User: The target is a bacterial L-threonylcarbamoyladenylate synthase, and the binder is a 67-residue minibinder.
Target sequence: MILSAVKVLRQGGVVAHPTDTCYGLAVDIFNKAALERLYELKGMSQEKPVSILVRSLKEAKEYGEFSKIALDLAARYWPGSLTLVVPRTEKAPVFLNSKQDTIGIRVIVEDWTKNLLEAFGSPLSTTSANKHGQASPYSVAEILVQPDFLIDGGNLDPKNQPSTIVEVIGAQKRILRQGNIVV
Starting binder: SSKLRLLGIQFLPGKRIFIVRLDGKIYFVLYDLATGKGKVVEIEDEDATEEEEEEAIEEIKKLAKKQ

A model of the two together, with the target as the first chain:
Amino acid sequence: MILSAVKVLRQGGVVAHPTDTCYGLAVDIFNKAALERLYELKGMSQEKPVSILVRSLKEAKEYGEFSKIALDLAARYWPGSLTLVVPRTEKAPVFLNSKQDTIGIRVIVEDWTKNLLEAFGSPLSTTSANKHGQASPYSVAEILVQPDFLIDGGNLDPKNQPSTIVEVIGAQKRILRQGNIVV
Amino acid sequence: SSKLRLLGIQFLPGKRIFIVRLDGKIYFVLYDLATGKGKVVEIEDEDATEEEEEEAIEEIKKLAKKQ
Repeated sequence: MILSAVKVLRQGGVVAHPTDTCYGLAVDIFNKAALERLYELKGMSQEKPVSILVRSLKEAKEYGEFSKIALDLAARYWPGSLTLVVPRTEKAPVFLNSKQDTIGIRVIVEDWTKNLLEAFGSPLSTTSANKHGQASPYSVAEILVQPDFLIDGGNLDPKNQPSTIVEVIGAQKRILRQGNIVV
Repeated sequence: SSKLRLLGIQFLPGKRIFIVRLDGKIYFVLYDLATGKGKVVEIEDEDATEEEEEEAIEEIKKLAKKQ
């Protein structure tokens, strides 16, 4: 089943997948058309950024500049419900979050998505599996948008909060969104 | 509750491929939205009898009505 989802990703398709928060939508970050389809599916302004999922801190460092503060936060909370917004490197595609000098990165702690990332072998974009502004979905039945492939991870806990988002640029740390993780 | 568990759905124009576990086997069932007919197109790492395939198709018809 995972290999079928990987084939869809490689063709520029959108995959709905479970996370440790809600259901998300993923595309290949190196496929501009796939990212455009993701924004269309969400009904979201192209100026709004999306985060990326990576397999490890080592991979995260290929796409973002990690100061000592960012490294310490990643060591404490990854894999987990923490998104680090750091300066982007040249490896991040220019069309990904093109209005931003930073990039949101996360190492996720959910088995289906971990297996998807390992089999795909490259980062994925991620956002909630809903129209922009609507309630987050915690079950397949609550996913009202139509992806190209859907992974059913069962019913997620509806009390899950979104990830904590922390911007770290050099020695400066700023909390952009407070979830369960307190930094 | 039941022996059937949905694992995934591939979305195609006018069709779905439902990926389900039933009685320890994983079936890929192509379902036609217009006709309501299903066909087993793959069984992961195993074979099934015609009766087992028909059971999987009947369970998929129930699932497709619920979305």
Every structure and every verdict on binding here comes from computation, not from a measurement. The first mutation is glutamate 53 to lysine. What does the original residue do?

Model: Glu53 sits on the binder's helix, in a run of glutamates, and has no steady contact with the target. Replacing it is predicted to boost binding, so Lys53 joins the current lead. The new side chain has no steady target contact either, so the contacts don't explain the gain. Easing the repulsion among neighboring negative charges is one possible reason.

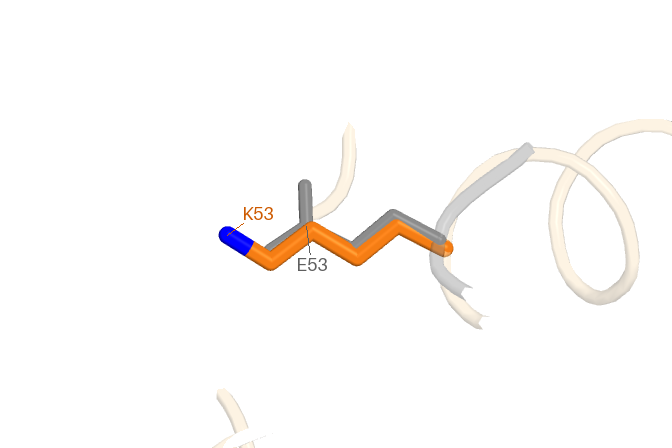
Close-up of glutamate 53 to lysine, with the old side chain in gray and the new one in orange; target residues are blue in these views, but none is close enough to be drawn here. Each close-up shows one of several predicted models, with close polar atoms joined by dashes; a bond that most other predictions lack is treated as absent in the text.

User: Next, three mutations together: leucine 7 to glutamate, phenylalanine 11 to tyrosine and isoleucine 19 to leucine. What is at stake?

Model: All three sit on the binder's strands. The backbone of Leu7 hydrogen-bonds with the target's Asp152. Phe11 lies against Gln146, Pro147 and Asp148, with a backbone hydrogen bond to Asp148. Ile19 rests on Met1 and Phe149.

The design is computed to be strongly unfavorable, and the current lead stays. Yet the contacts survive: both backbone bonds remain, Leu19 still meets Met1 and Phe149, and Tyr11 even adds Phe149. What the model shows at the interface therefore doesn't explain the loss. A charge at position 7, where a greasy side chain had been, is one suspect, but the three changes can't be separated.

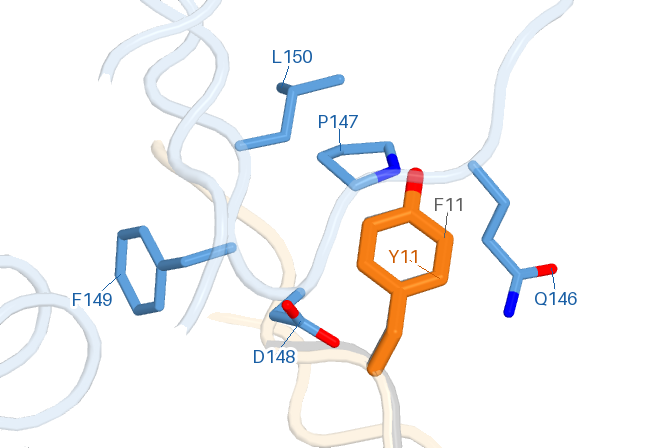
Close-up of phenylalanine 11 to tyrosine, with target residues Gln146, Pro147, Asp148, Phe149 and Leu150.

User: Now glycine 8 to alanine, glutamate 54 to leucine, isoleucine 60 to threonine and lysine 65 to arginine. Do any of these touch the target?

Model: Only Gly8 does, on the first strand, and it merely brushes Met1, Leu150, Ile151 and Asp152. The other three are on the helix, without steady target contacts.

A predicted gain follows, and all four mutations enter the current lead. Ala8 now nestles against Met1 and Phe149, while the helix positions still make no steady contact. The small nonpolar group added at position 8 probably helps, though the other changes may contribute too.

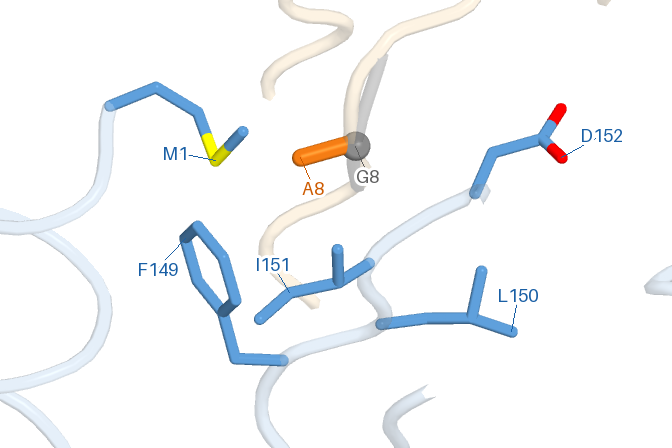
Close-up of glycine 8 to alanine, with target residues Met1, Phe149, Leu150, Ile151 and Asp152.

User: What about glutamine 10 to lysine, on its own?

Model: Gln10 is on the first strand, with its side chain against the target's Phe149. Swapping it for lysine is predicted to diminish binding, so glutamine stays in the current lead. Lys10 still leans on Phe149, so the listed contacts don't account for the drop. Since nothing else changed, though, the loss does belong to this mutation: the model prefers the neutral polar side chain to the longer, charged one.

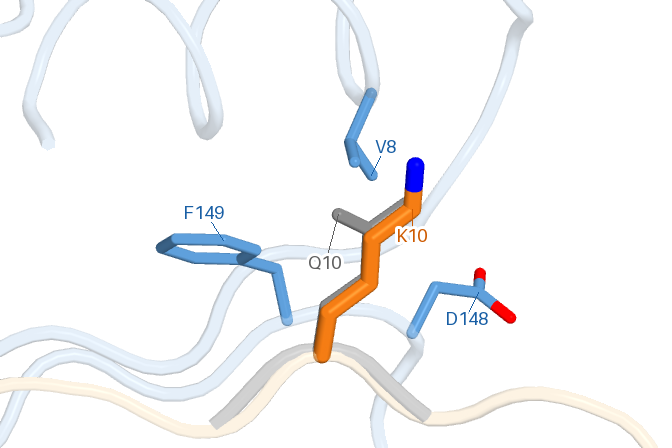
Close-up of glutamine 10 to lysine, with target residues Val8, Asp148 and Phe149.

User: And aspartate 45 to histidine, also alone?

Model: Asp45 lies on the fourth strand, with no steady hold on the target. Predicted binding is essentially unchanged, and the current lead stands. His45 finds no steady contact either. The binder's nearby Glu44 does pick up a side-chain hydrogen bond to the backbone of the target's Met1, but that brings no overall benefit in the prediction.

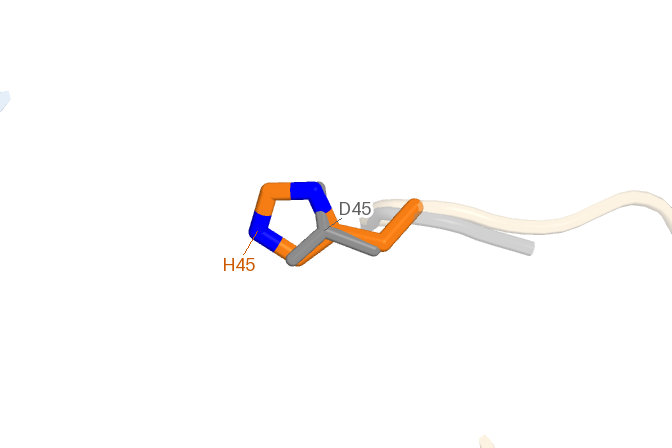
Close-up of aspartate 45 to histidine, where no target residue is close enough to be drawn.

User: Next, leucine 7 to arginine, phenylalanine 11 to lysine, isoleucine 19 to leucine and phenylalanine 28 to tryptophan. What do these residues do in the current lead?

Model: Leu7 still pairs through its backbone with Asp152, and Ile19 still covers Met1 and Phe149. Phe11 now reaches Leu150 as well as Gln146, Pro147 and Asp148, and keeps its backbone bond to Asp148. Phe28, on the third strand, only grazes Met1 and Ser4.

This design is computed to be highly unfavorable, and it is set aside. The model no longer places the binder with confidence, so no new contacts can be read. Two positive charges replacing nonpolar side chains on the first strand are a likely cause, but the mutations were made together.

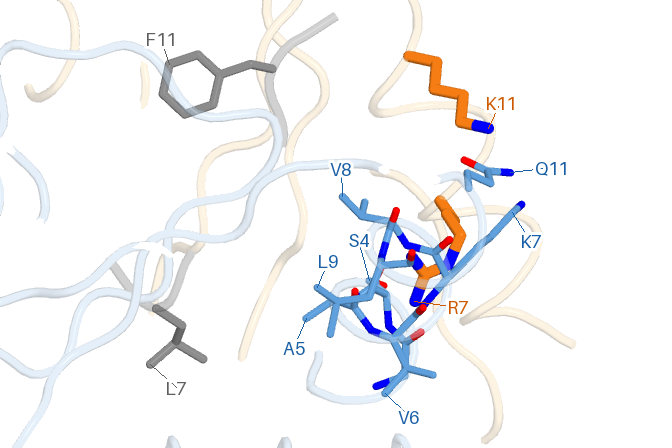
Close-up of phenylalanine 11 to lysine and leucine 7 to arginine, laid onto the earlier design's pose, with target residues Leu3, Ser4, Ala5, Val6, Lys7, Val8, Leu9 and Gln11.

User: Suppose the strand gets aromatics instead: leucine 6, leucine 7 and phenylalanine 11 all to tyrosine, plus arginine 16 to alanine?

Model: Leu6 rests on Asp152, beside the backbone pairing of Leu7 and the broad contact of Phe11. Arg16, on the second strand, hydrogen-bonds to Gln146, which alanine's side chain cannot do.

A large predicted loss results, and the current lead holds. Again the binding pose is uncertain, so the fate of each contact is unknown. Tyrosine is bulkier and more polar than leucine, which may disturb the strand, and losing Arg16 may add to the harm.

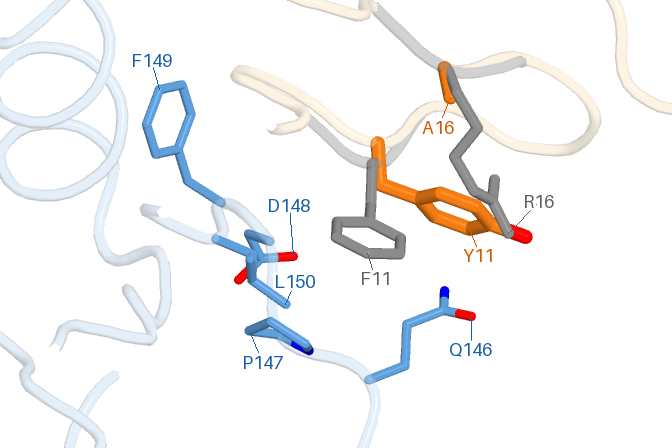
Close-up of phenylalanine 11 to tyrosine and arginine 16 to alanine, laid onto the earlier design's pose, with target residues Gln146, Pro147, Asp148, Phe149 and Leu150.

User: Then subtler swaps: arginine 5 to lysine, leucine 6 to isoleucine and glutamine 10 to valine?

Model: Arg5 lightly touches Asp152, Leu6 rests more firmly on the same residue, and Gln10 covers Phe149.

Even so, the combination is predicted to diminish binding severely, and none of it is kept. Lys5 loses its touch on Asp152 and Ile6 keeps only a slight one, while Val10 still covers Phe149. The weakened hold on Asp152 may be part of the reason, though valine's lack of a polar group could matter as well.

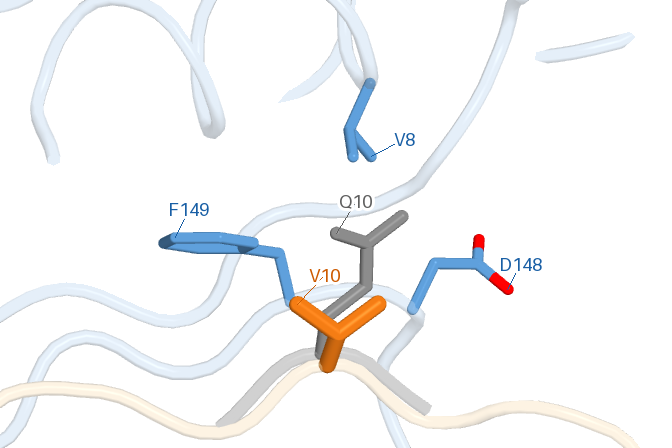
Close-up of glutamine 10 to valine, with target residues Val8, Asp148 and Phe149.

User: How about leucine 6 to histidine, leucine 7 to asparagine, isoleucine 9 to threonine and glutamate 44 to tyrosine?

Model: Leu6 and Leu7 both engage Asp152, the latter through its backbone. Ile9 makes a backbone hydrogen bond with Leu150, and Glu44, on the fourth strand, just reaches Met1.

Binding is computed to fall sharply, so the current lead is unchanged. The prediction gives no trustworthy pose. Three nonpolar strand residues became polar at once, which probably suits this strand poorly, but no single change can be blamed.

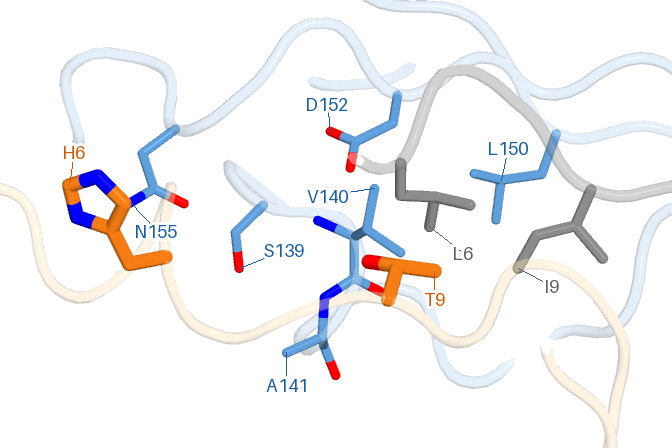
Close-up of isoleucine 9 to threonine and leucine 6 to histidine, laid onto the earlier design's pose, with target residues Ser139, Val140, Ala141, Leu150, Asp152 and Asn155.

User: Back to the helix: glutamate 55 to alanine, isoleucine 57 to leucine and glutamate 59 to lysine?

Model: None of the three original residues has a steady target contact. Together, the mutations are predicted to boost binding, and all three are carried forward.

Leu57 now packs against Phe149, a sensible match of nonpolar surfaces, while Ala55 and Lys59 stay clear of the target. Elsewhere, Ile9 gains contact with Leu150, and the side chains of Gln10 and Glu50 form hydrogen bonds to the backbones of Asp148 and Met1. Leu57 is the likeliest contributor, but the design doesn't isolate it.

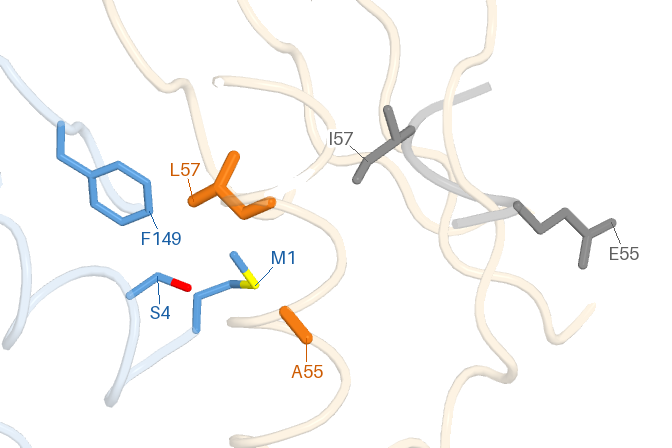
Close-up of isoleucine 57 to leucine and glutamate 55 to alanine, with the old binder laid onto the new pose and target residues Met1, Ser4 and Phe149.

User: From that lead, try leucine 6 to glutamate, glutamine 10 to phenylalanine, glutamate 51 to leucine and glutamate 58 to aspartate. What could they disturb?

Model: Leu6 sits on Asp152, and Gln10 has both its Phe149 contact and its hydrogen bond to the Asp148 backbone. On the helix, Glu51 lies against Leu3, and Glu58 forms a salt bridge with Lys7.

The outcome is a large predicted loss, and the current lead remains. The pose is too uncertain to show what replaces those contacts. One plausible problem is Glu6, which would bring a negative charge toward the negative Asp152, but the other changes are tangled up with it.

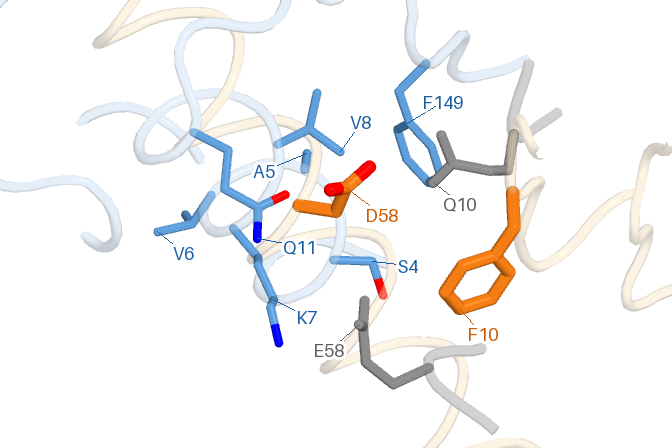
Close-up of glutamine 10 to phenylalanine and glutamate 58 to aspartate, laid onto the earlier design's pose, with target residues Ser4, Ala5, Val6, Lys7, Val8, Gln11 and Phe149.

User: And glycine 36 to lysine by itself?

Model: Gly36 is on the fourth strand, with no steady target contact. The mutation is computed to be neutral, so the current lead keeps its glycine. Lys36 makes no steady contact either, which fits the flat result.

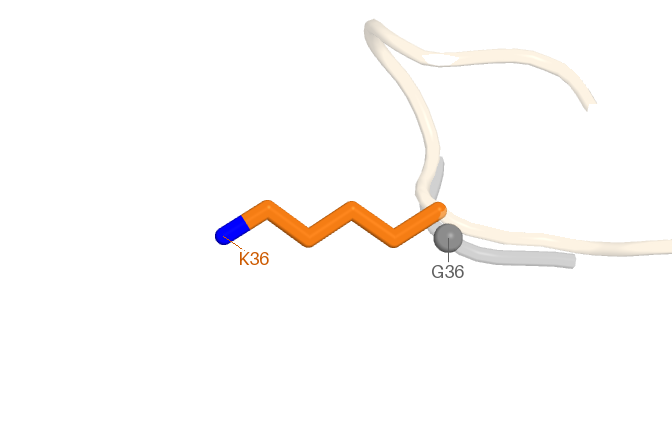
Close-up of glycine 36 to lysine, where no target residue is close enough to be drawn.

User: Now leucine 7 to glutamine, phenylalanine 11 to tyrosine, leucine 54 to arginine and glutamate 58 to glycine?

Model: Leu7 and Phe11 have their familiar strand roles. Leu54 now packs on Leu3 and Ser4, and Glu58 holds Lys7 through its salt bridge.

Binding is predicted to drop steeply, and the current lead survives. Both strand backbone bonds persist, but Tyr11 no longer reaches Leu150. Arg54 only skims Leu3 and Ser4, Gly58 leaves Lys7 without its partner, and Glu51 loses Leu3. The weakened helix contacts offer a reasonable explanation, without showing which mutation costs most.

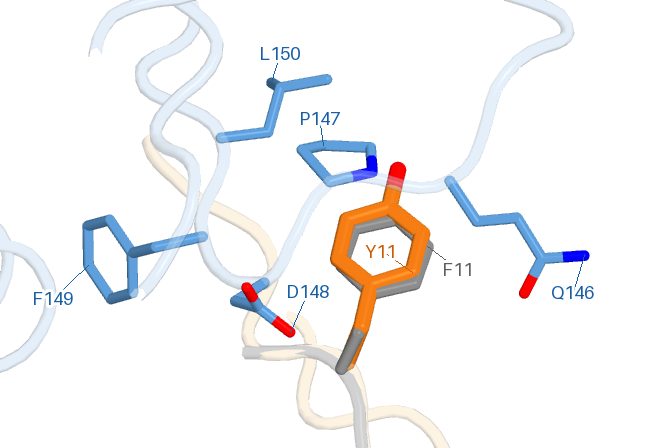
Close-up of phenylalanine 11 to tyrosine, with target residues Gln146, Pro147, Asp148, Phe149 and Leu150.

User: What of leucine 6 to isoleucine, alanine 8 to tyrosine, phenylalanine 11 to methionine and leucine 54 to lysine?

Model: These replace the side chains resting on Asp152 (Leu6), on Met1 and Phe149 (Ala8), on the stretch from Gln146 to Asp148 plus Leu150 (Phe11), and on Leu3 and Ser4 (Leu54).

The design is computed to be very unfavorable and isn't adopted. Its pose can't be trusted, so the new contacts are unknown. Tyrosine is far larger than alanine and may not fit at position 8, though any of the four could be responsible.

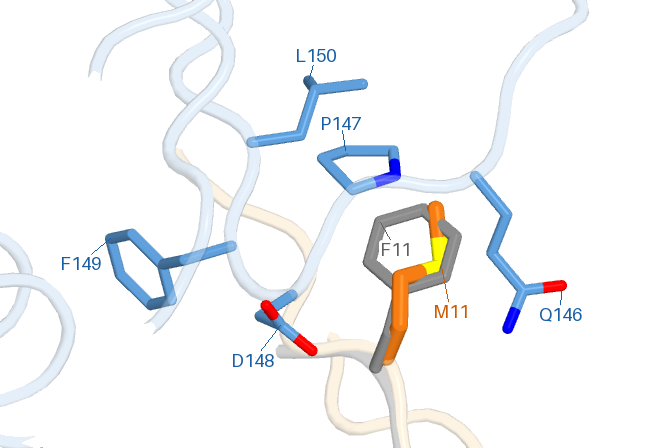
Close-up of phenylalanine 11 to methionine, laid onto the earlier design's pose, with target residues Gln146, Pro147, Asp148, Phe149 and Leu150.

User: And glutamine 10 to lysine again, now with phenylalanine 28 to tyrosine and lysine 66 to alanine?

Model: Gln10 now has its hydrogen bond to the Asp148 backbone as well as Phe149. Phe28 barely meets Met1, and Lys66, on the helix, has no steady contact.

There is a predicted loss, plain but not drastic, and the current lead stays. Tyr28 gains hydrogen bonds to Ser4 and the Met1 backbone, and Glu44 gains one to the Met1 backbone too. Against that, Lys10 keeps Phe149 but loses the Asp148 bond, Ile9 loses Leu150, and Glu50 loses its contacts with Met1. Lysine 10 is the likely culprit, since it was also unfavorable alone.

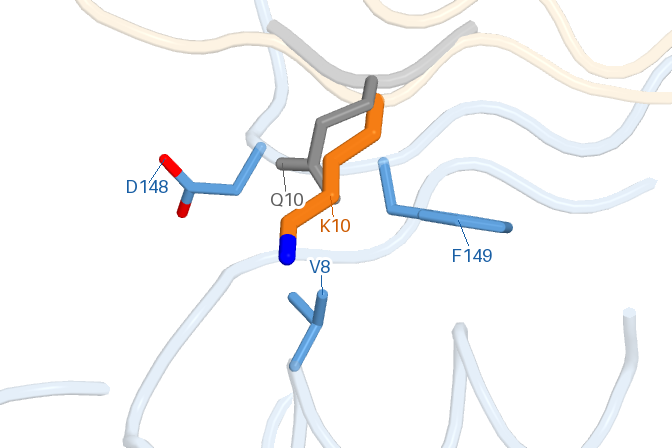
Close-up of glutamine 10 to lysine, with target residues Val8, Asp148 and Phe149.

User: Which design comes out best overall, and what does this target want from a binder?

Model: The best is the lead that gained Ala55, Leu57 and Lys59, on top of Lys53, Ala8, Leu54, Thr60 and Arg65. Its predicted gain over the starting binder is large.
Final binder: SSKLRLLAIQFLPGKRIFIVRLDGKIYFVLYDLATGKGKVVEIEDEDATEEEKLAALEKTKKLARKQ

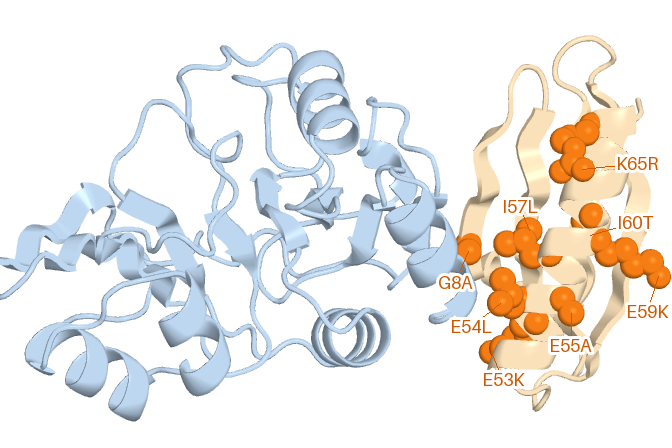
The whole final complex, with the target in pale blue, the binder in pale orange and the side chains that differ from the start as orange spheres.

The predictions favor a first strand that pairs by backbone with Leu150, Asp152 and Asp148 of the target, through binder residues 9, 7 and 11. Along it, keep leucine at 6 and 7, a small alanine at 8, isoleucine at 9 and phenylalanine at 11. Every design that replaced Leu6, Leu7 or Phe11 fared far worse, even when the backbone bonds survived, but always with other changes alongside. Position 10 favors a neutral polar glutamine; lysine there is the one strand mutation shown to be unfavorable by itself. On the second strand, Arg16 meets Gln146 and Ile19 covers Met1 and Phe149, and both are best kept, though neither was tested alone.

The helix wants a mix. Nonpolar leucines at 54 and 57 suit Leu3, Ser4 and Phe149, while glutamates at 50 and 58 suit the Met1 backbone and the positive Lys7. Lysine at 53 is favored on its own evidence. What to avoid, as far as the predictions show, is charge or extra bulk on the first strand, a positive charge at 54, and the loss of Glu58. Positions 36 and 45, away from the target, offer little to gain from the changes tried.